The target is a mobile element protein from Nonomuraea, possibly a single domain of it.

Target sequence: MGINVELLRHEPPARPLAKGKRQERPVFTVLEQVIDWDGLLPQLLGRVYNSGRTPTIDRIDPHGYVIFDEAQVRSLLVELPQLAKVAHEESEQQMVRELQRLSTACLATPGLQLCFNGD

Starting binder sequence: METEIERQKRRLRRRLQKILRAFQPTVQLNEPPVPDIPPDLPPELRERAEKYLREYEELERESQ

The predicted pose of the binder on its target:
Amino acid sequence: MGINVELLRHEPPARPLAKGKRQERPVFTVLEQVIDWDGLLPQLLGRVYNSGRTPTIDRIDPHGYVIFDEAQVRSLLVELPQLAKVAHEESEQQMVRELQRLSTACLATPGLQLCFNGD
Amino acid sequence: METEIERQKRRLRRRLQKILRAFQPTVQLNEPPVPDIPPDLPPELRERAEKYLREYEELERESQ
């Protein structure tokens, strides 16, 4: 299992926070999830890493959580053709299509975020 | 200092959490305790999740 991709909606606190207090842990609903069973995404990312053409993709951490806001998802969507160029197998091409679909879905609704959940 | 068994337990817990995230009502980004497997999980996901949970529980017994 490699890097799972998640479409998130931030959930506001169930009740208003006390004045001057903040919610210490953000809460999300996972609207969609692509499970990277075969570890394809880290392999694809490695093929473009530090190429100078994919600065947003380069921020994805294969070993942690990375959440992209709207501006980063817009940049990601622009960079995805570079990833498609190095996707040679059908399964790799399908992974890139899922990233394109989730990035587009993320931008279609304000307030959504895209999460890369590594191993 | 993390032992090899503790590393393997942490890896299995994280994989289990990653499979189950879309089937929880809500999630946080930190690593919670080993989650219960929901009864309505799709069969192919359930099979994988149960395998990871069994492996985690075996390592837990070995580490005591």

All structures and effects on binding described here are a model's predictions, presumably reasonable guesses but not measurements.

The first trial made two substitutions in the binder, V27Q and R48F. Val27, in the loop, formed a backbone hydrogen bond with the target's Phe28 and rested against both that residue and target Val30, while Arg48, in helix 2, lay against target Trp37. The pair was predicted to be deleterious, and the binder could no longer be placed reliably. Polar glutamine may have suited the greasy patch less well than valine, though either substitution could have been responsible.

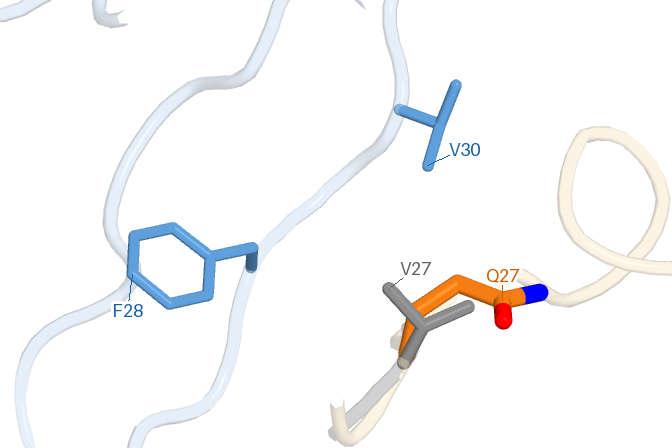
V27Q, with the old side chain in gray, the new one in orange, and the target's Phe28 and Val30 in blue. In every panel, a dashed line is a polar contact in that particular model; some don't hold up in repeat predictions, and the text doesn't count them.

Next came K18L and R21K, both in helix 1. Lys18 touched the target's Met1, Asn4 and Asn117 and hydrogen-bonded to the target backbone at Gly2, Asn117 and Gly118; Arg21 formed a salt bridge with target Glu6. The variant was predicted to bind more weakly, with no clear binding mode. Lysine preserves the charge at 21, whereas leucine's side chain cannot donate hydrogen bonds, making K18L the likelier cause.

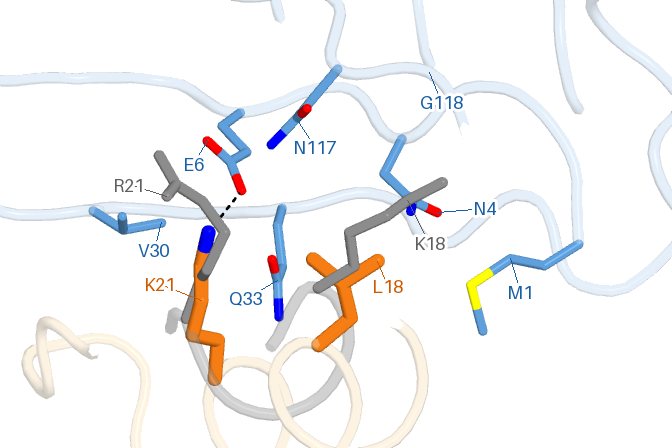
K18L and R21K with target residues including Met1, Asn4, Glu6 and Asn117.

The third trial combined I19V with R48H. The binder's Ile19, in helix 1, touched the target's Met1 and Trp37, sharing the tryptophan with binder Arg48. The change was predicted to be neutral, so the starting sequence remained the working design. Both new residues still met Trp37, although the shorter valine lost Met1. Elsewhere, binder Arg11 and Arg15 gained contact with target Asp119, perhaps offsetting that and a few other losses.

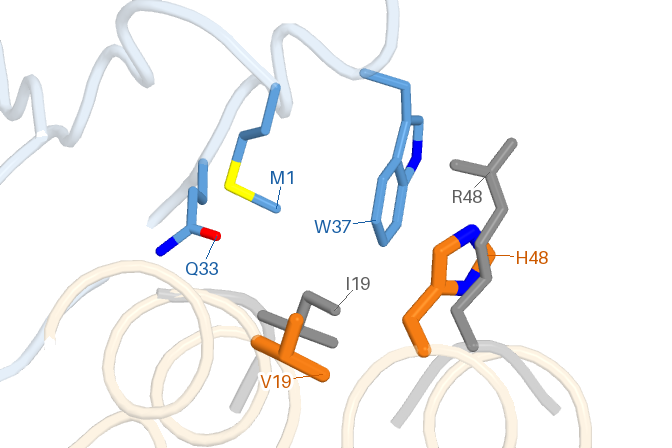
I19V and R48H beside the target's Met1, Gln33 and Trp37.

R14V and K18R altered Lys18, with its hydrogen bonds to the target backbone, and its helical neighbor Arg14, which bonded to the target's Asn117 and Gly118 and touched Asp119. This design was a poorer predicted binder, and its position was uncertain. Valine could not replace those polar contacts, and arginine may have been too bulky for the lysine's site despite its matching charge.

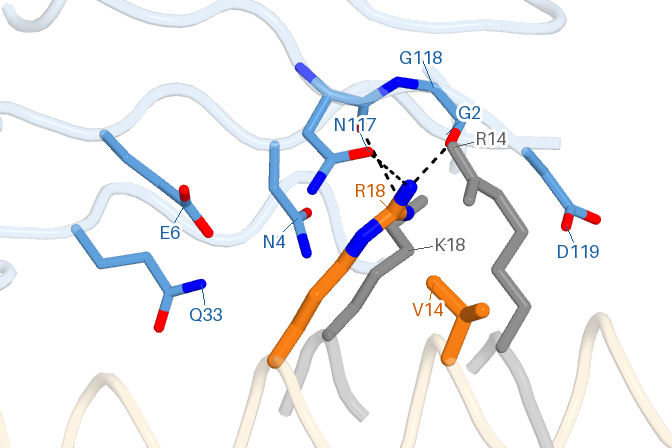
R14V and K18R with target residues including Gly2, Asn117, Gly118 and Asp119.

The fifth trial paired R15E with Y52W. Arg15 in helix 1 and Tyr52 in helix 2 both touched the target's Met1, and Arg15 also formed a salt bridge with target Asp119. The variant was expected to be a weaker binder, and no convincing complex emerged. Repulsion between the new glutamate and Asp119 was a plausible cause, though the larger ring at 52 may have contributed.

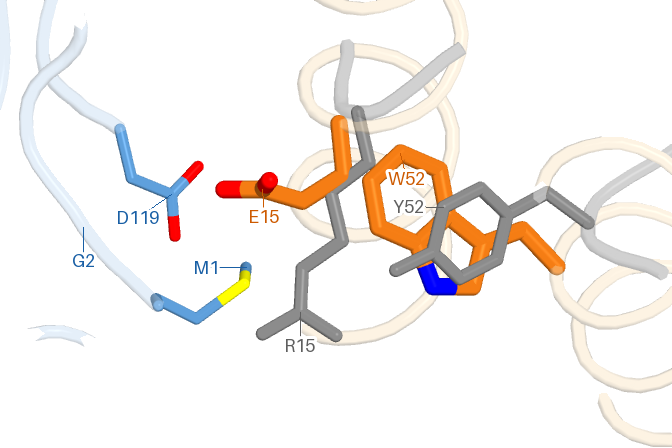
R15E and Y52W near the target's Met1, Gly2 and Asp119.

R48W and Y52T changed only helix 2, where Arg48 met the target's Trp37 and Tyr52 its Met1. Together they were predicted to be deleterious, leaving the interface unresolved. Threonine may have been too short to cover the methionine, or tryptophan too rigid to stand in for arginine.

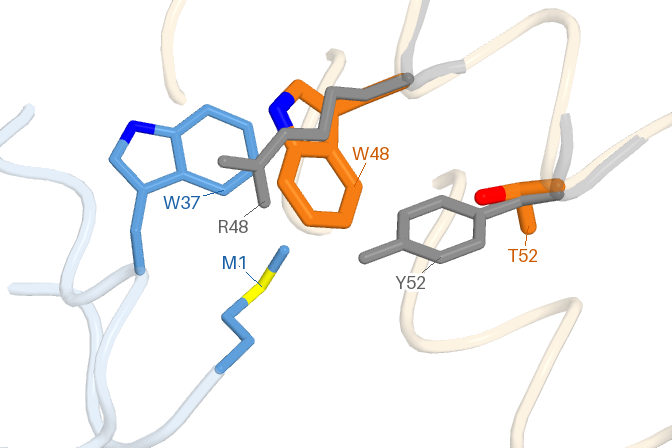
R48W and Y52T, with the variant overlaid on the earlier design's pose, beside target Met1 and Trp37.

In the seventh trial, R15A replaced the arginine paired with target Asp119, and P25L replaced a loop proline that only grazed target Thr29. The design was predicted to bind worse and had no dependable placement. Losing the salt bridge could explain this, as could loosening the loop.

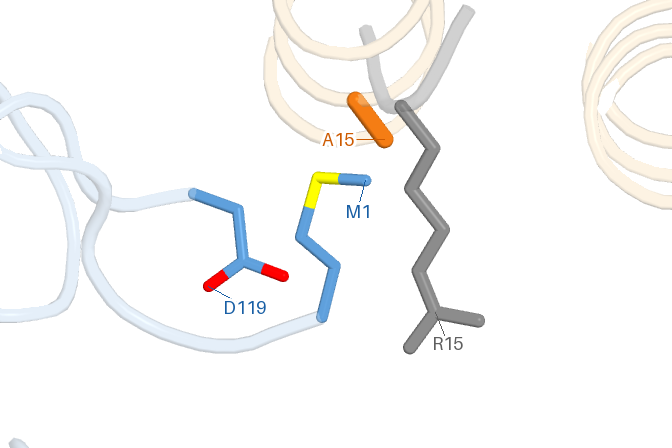
R15A with the target's Met1 and Asp119.

I19F and Y52M then changed two binder residues that leaned on the target's Met1, with Ile19 also reaching target Trp37. The result was a poorer predicted binder whose contacts could not be assigned with confidence. Both new side chains were hydrophobic, so shape may have been the difficulty, for instance a phenylalanine crowding a site that had accommodated isoleucine and valine.

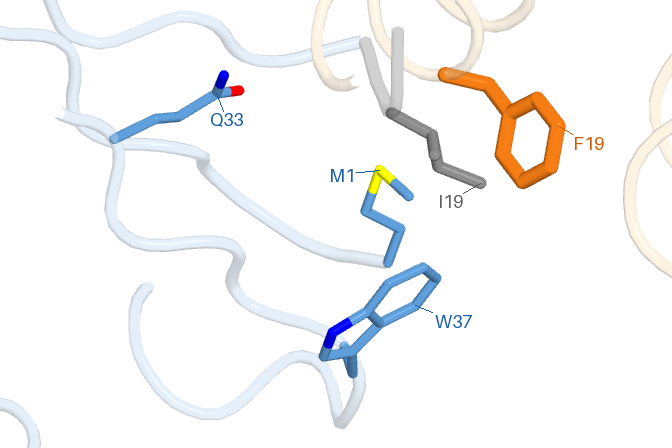
I19F beside the target's Met1, Gln33 and Trp37.

The ninth trial, R15K and K18T, revisited the arginine paired with target Asp119 and the lysine bonded to the target backbone. The variant was predicted to bind more weakly, without a well-defined orientation. Position 15 stayed positive, so suspicion fell mainly on threonine, which has neither lysine's reach nor its charge.

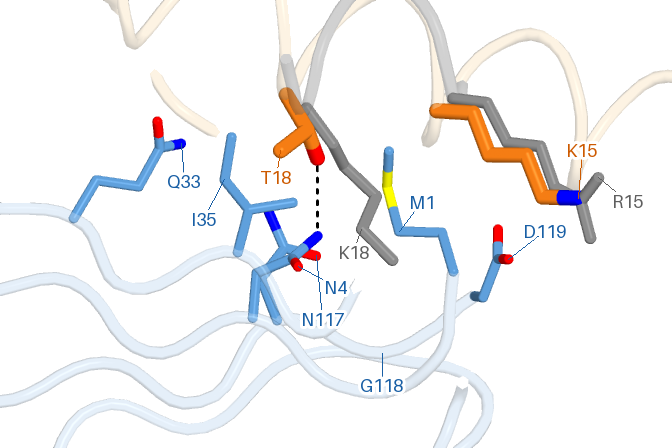
R15K and K18T with target residues including Met1, Asn4, Asn117 and Asp119.

R14L and R21A replaced two helix 1 arginines, one bonded to the target's Asn117 and Gly118, the other paired with its Glu6. The combination was predicted to be deleterious, and the binder's location became doubtful. Neither nonpolar side chain could supply those interactions, a likely cost at such a polar site.

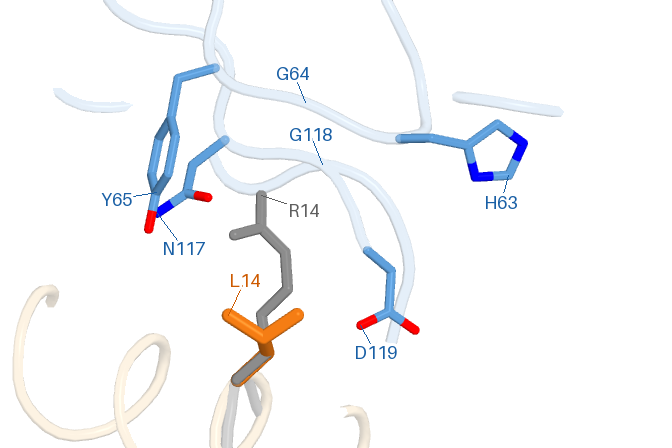
R14L, with the variant superimposed on the earlier design's pose, near target residues including Gly64, Asn117, Gly118 and Asp119.

The eleventh trial introduced R21V and L45E. Arg21 was the partner of target Glu6, and Leu45, in helix 2, sat against target Trp37. This design was expected to be a weaker binder and gave no trustworthy complex. It may have suffered from the missing salt bridge, from a charge beside the tryptophan ring, or both.

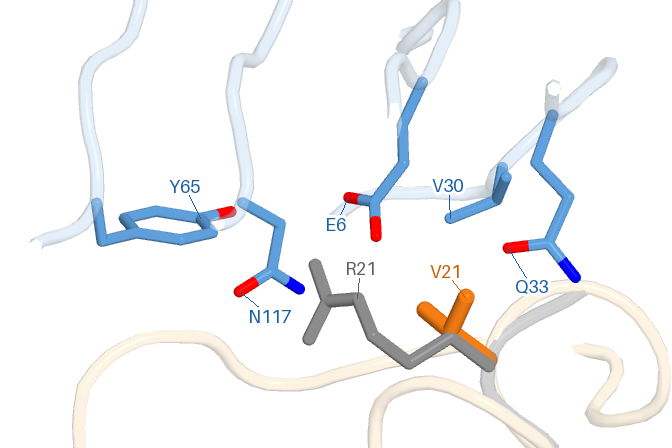
R21V with target residues including Glu6, Val30 and Gln33.

V27N and Q28R changed the binder's loop, where Val27 held the target's Phe28 and Val30, and Gln28 brushed the target's Arg25, Pro26 and Val27. The pair was predicted to be neutral and was not kept. Binder Asn27 now touched only target Val27, while Arg28 found no lasting partner. The valine's contacts thus seemed dispensable, at least in this combination, which cautioned against blaming polarity alone in the first trial.

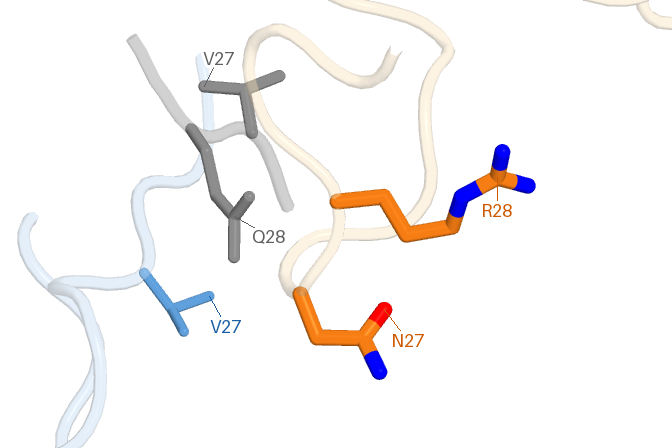
V27N and Q28R by the target's Val27, with the old binder overlaid on the new pose.

The thirteenth trial made P33T in the loop and E62Q in helix 2, where neither original residue consistently touched the target. The variant was predicted to bind better and became the working design. The new residues also stayed off the interface, but binder Arg11 and Arg15 gained contact with target Asp119, Arg15 bonded to the backbone of target Met1, and binder Ala22 lost target Val30. Similar shifts had accompanied the neutral third trial, so the contacts did not fully explain the gain.

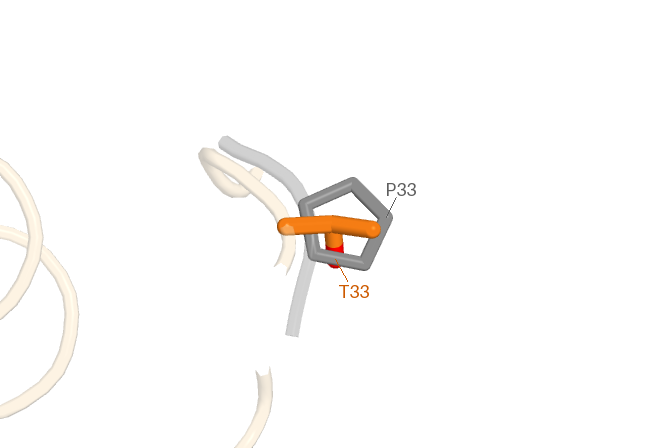
P33T, with no target residue near enough to draw.

E31D and P32E followed, both in the loop. Glu31 had formed a salt bridge with the target's Arg25, which binder Pro32 only skimmed. The substitutions were predicted to be beneficial and were carried forward. Neither new residue held a steady contact, but backbone hydrogen bonds appeared between binder Pro25 and target Val30 and between binder Arg21 and target Gln33. Binder Arg11 also bonded to the backbone of target Asp119, while some helix 1 packing was lost. Removing the proline may have let the loop settle differently along the target's strand.

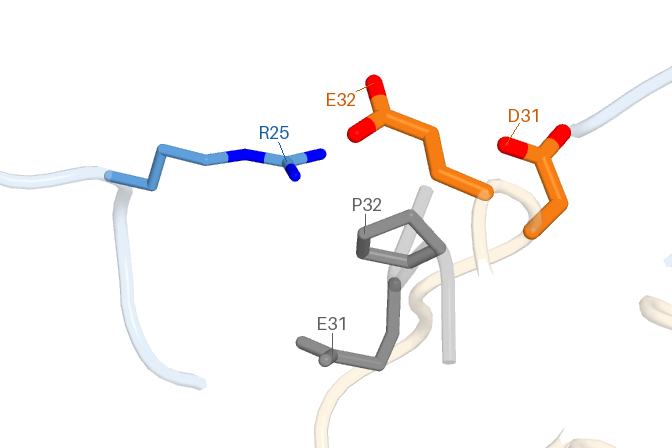
E31D and P32E with the target's Arg25.

The fifteenth trial combined A22H and R48W. Ala22, in helix 1, lightly touched the target's Gln33 and Ile35, and Arg48 still lay on its Trp37. The variant was predicted to bind worse than the working design and was dropped. His22 met the target's Glu32 and Gln33, and Trp48 kept the contact with Trp37, but the hydrogen bonds gained in the previous trial disappeared. Extra bulk at either position may have nudged the binder out of place.

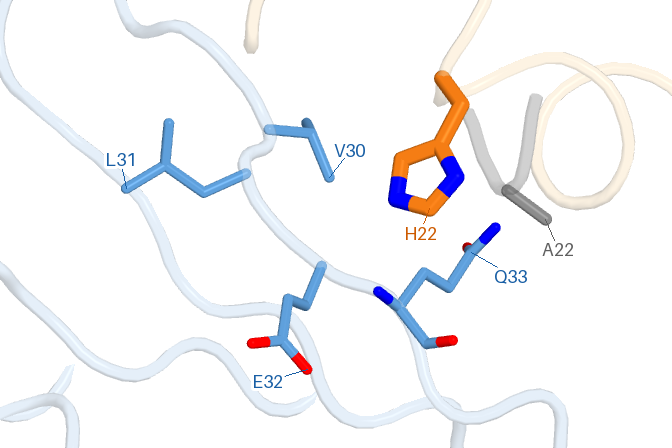
A22H near the target's Val30, Leu31, Glu32 and Gln33, with the old binder superimposed on the new pose.

Q17N and Q24D replaced glutamines in helix 1 and the loop, neither of which had a regular partner on the target. This design was predicted to bind far more tightly and became the working design. Asn17 and Asp24 made no stable target contacts either, and the only addition was binder Arg14 touching target Gly64. That hardly explained so large a gain, although an effect on the binder's own shape was possible.

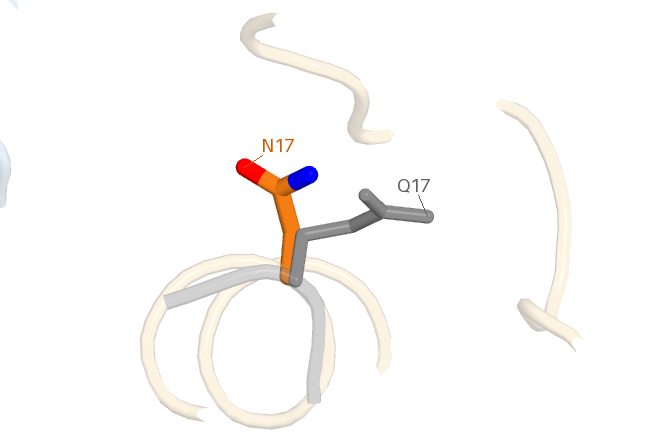
Q17N, with no target residue within drawing distance.

The seventeenth trial made R21P and E32Y. Binder Arg21 paired with target Glu6 and bonded through its backbone to target Gln33, while binder Glu32 by now formed a salt bridge with target Arg25. The variant was predicted to bind far worse, with no credible binding mode. Both charged partners were gone, and proline probably disrupted helix 1 as well.

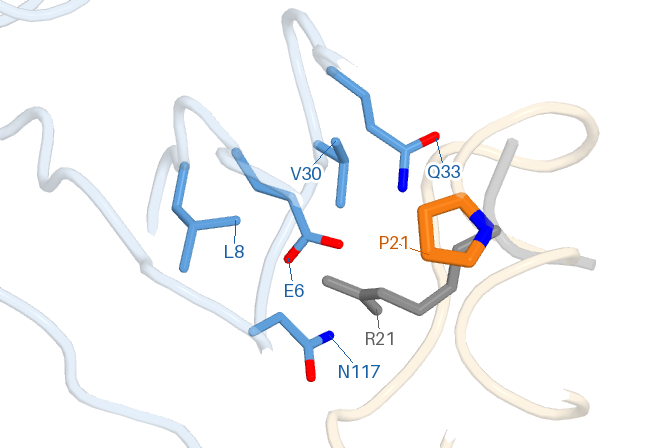
R21P with target residues including Glu6, Val30 and Gln33.

The best design overall came from the sixteenth trial. It carried Q17N, Q24D, E31D, P32E, P33T and E62Q, and was a far better predicted binder than the start.

Final binder sequence: METEIERQKRRLRRRLNKILRAFDPTVQLNDETVPDIPPDLPPELRERAEKYLREYEELERQSQ

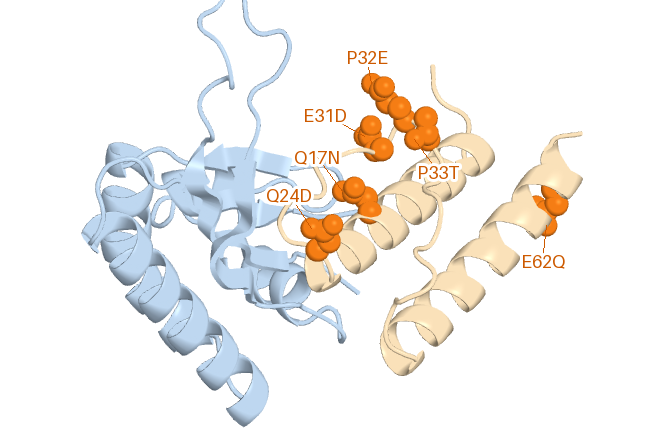
The final complex, with the target in pale blue, the binder in pale orange, and side chains that differ from the start as orange spheres.

For this target, the predictions favored a positively charged face on binder helix 1. Lys18 reached the target's Gly2 and Asn117 backbone and its Asp119; binder Arg11, Arg14 and Arg15 gathered around that same aspartate; Arg10 bonded to the backbone of target His63; and Arg21 paired with target Glu6. Beside this face they favored modest hydrophobic side chains, with Ile19 on target Met1, Ala22 on target Ile35, and Leu45 joining Arg48 on target Trp37. In the loop, Pro25 and Gln28 bonded to the target backbone at Val30 and Phe28, Leu29 met target Tyr65, and Glu32 paired with target Arg25.

Because substitutions came in pairs, none could be credited or blamed alone. Still, every predicted gain came from the margins of the interface or beyond, and each included a polar or acidic substitution in the loop. The predictions favored tuning those positions, while avoiding replacements of binder Arg14, Arg15, Lys18 or Arg21, even by another positive residue, as well as proline in helix 1 and large aromatic side chains at 19 or 48.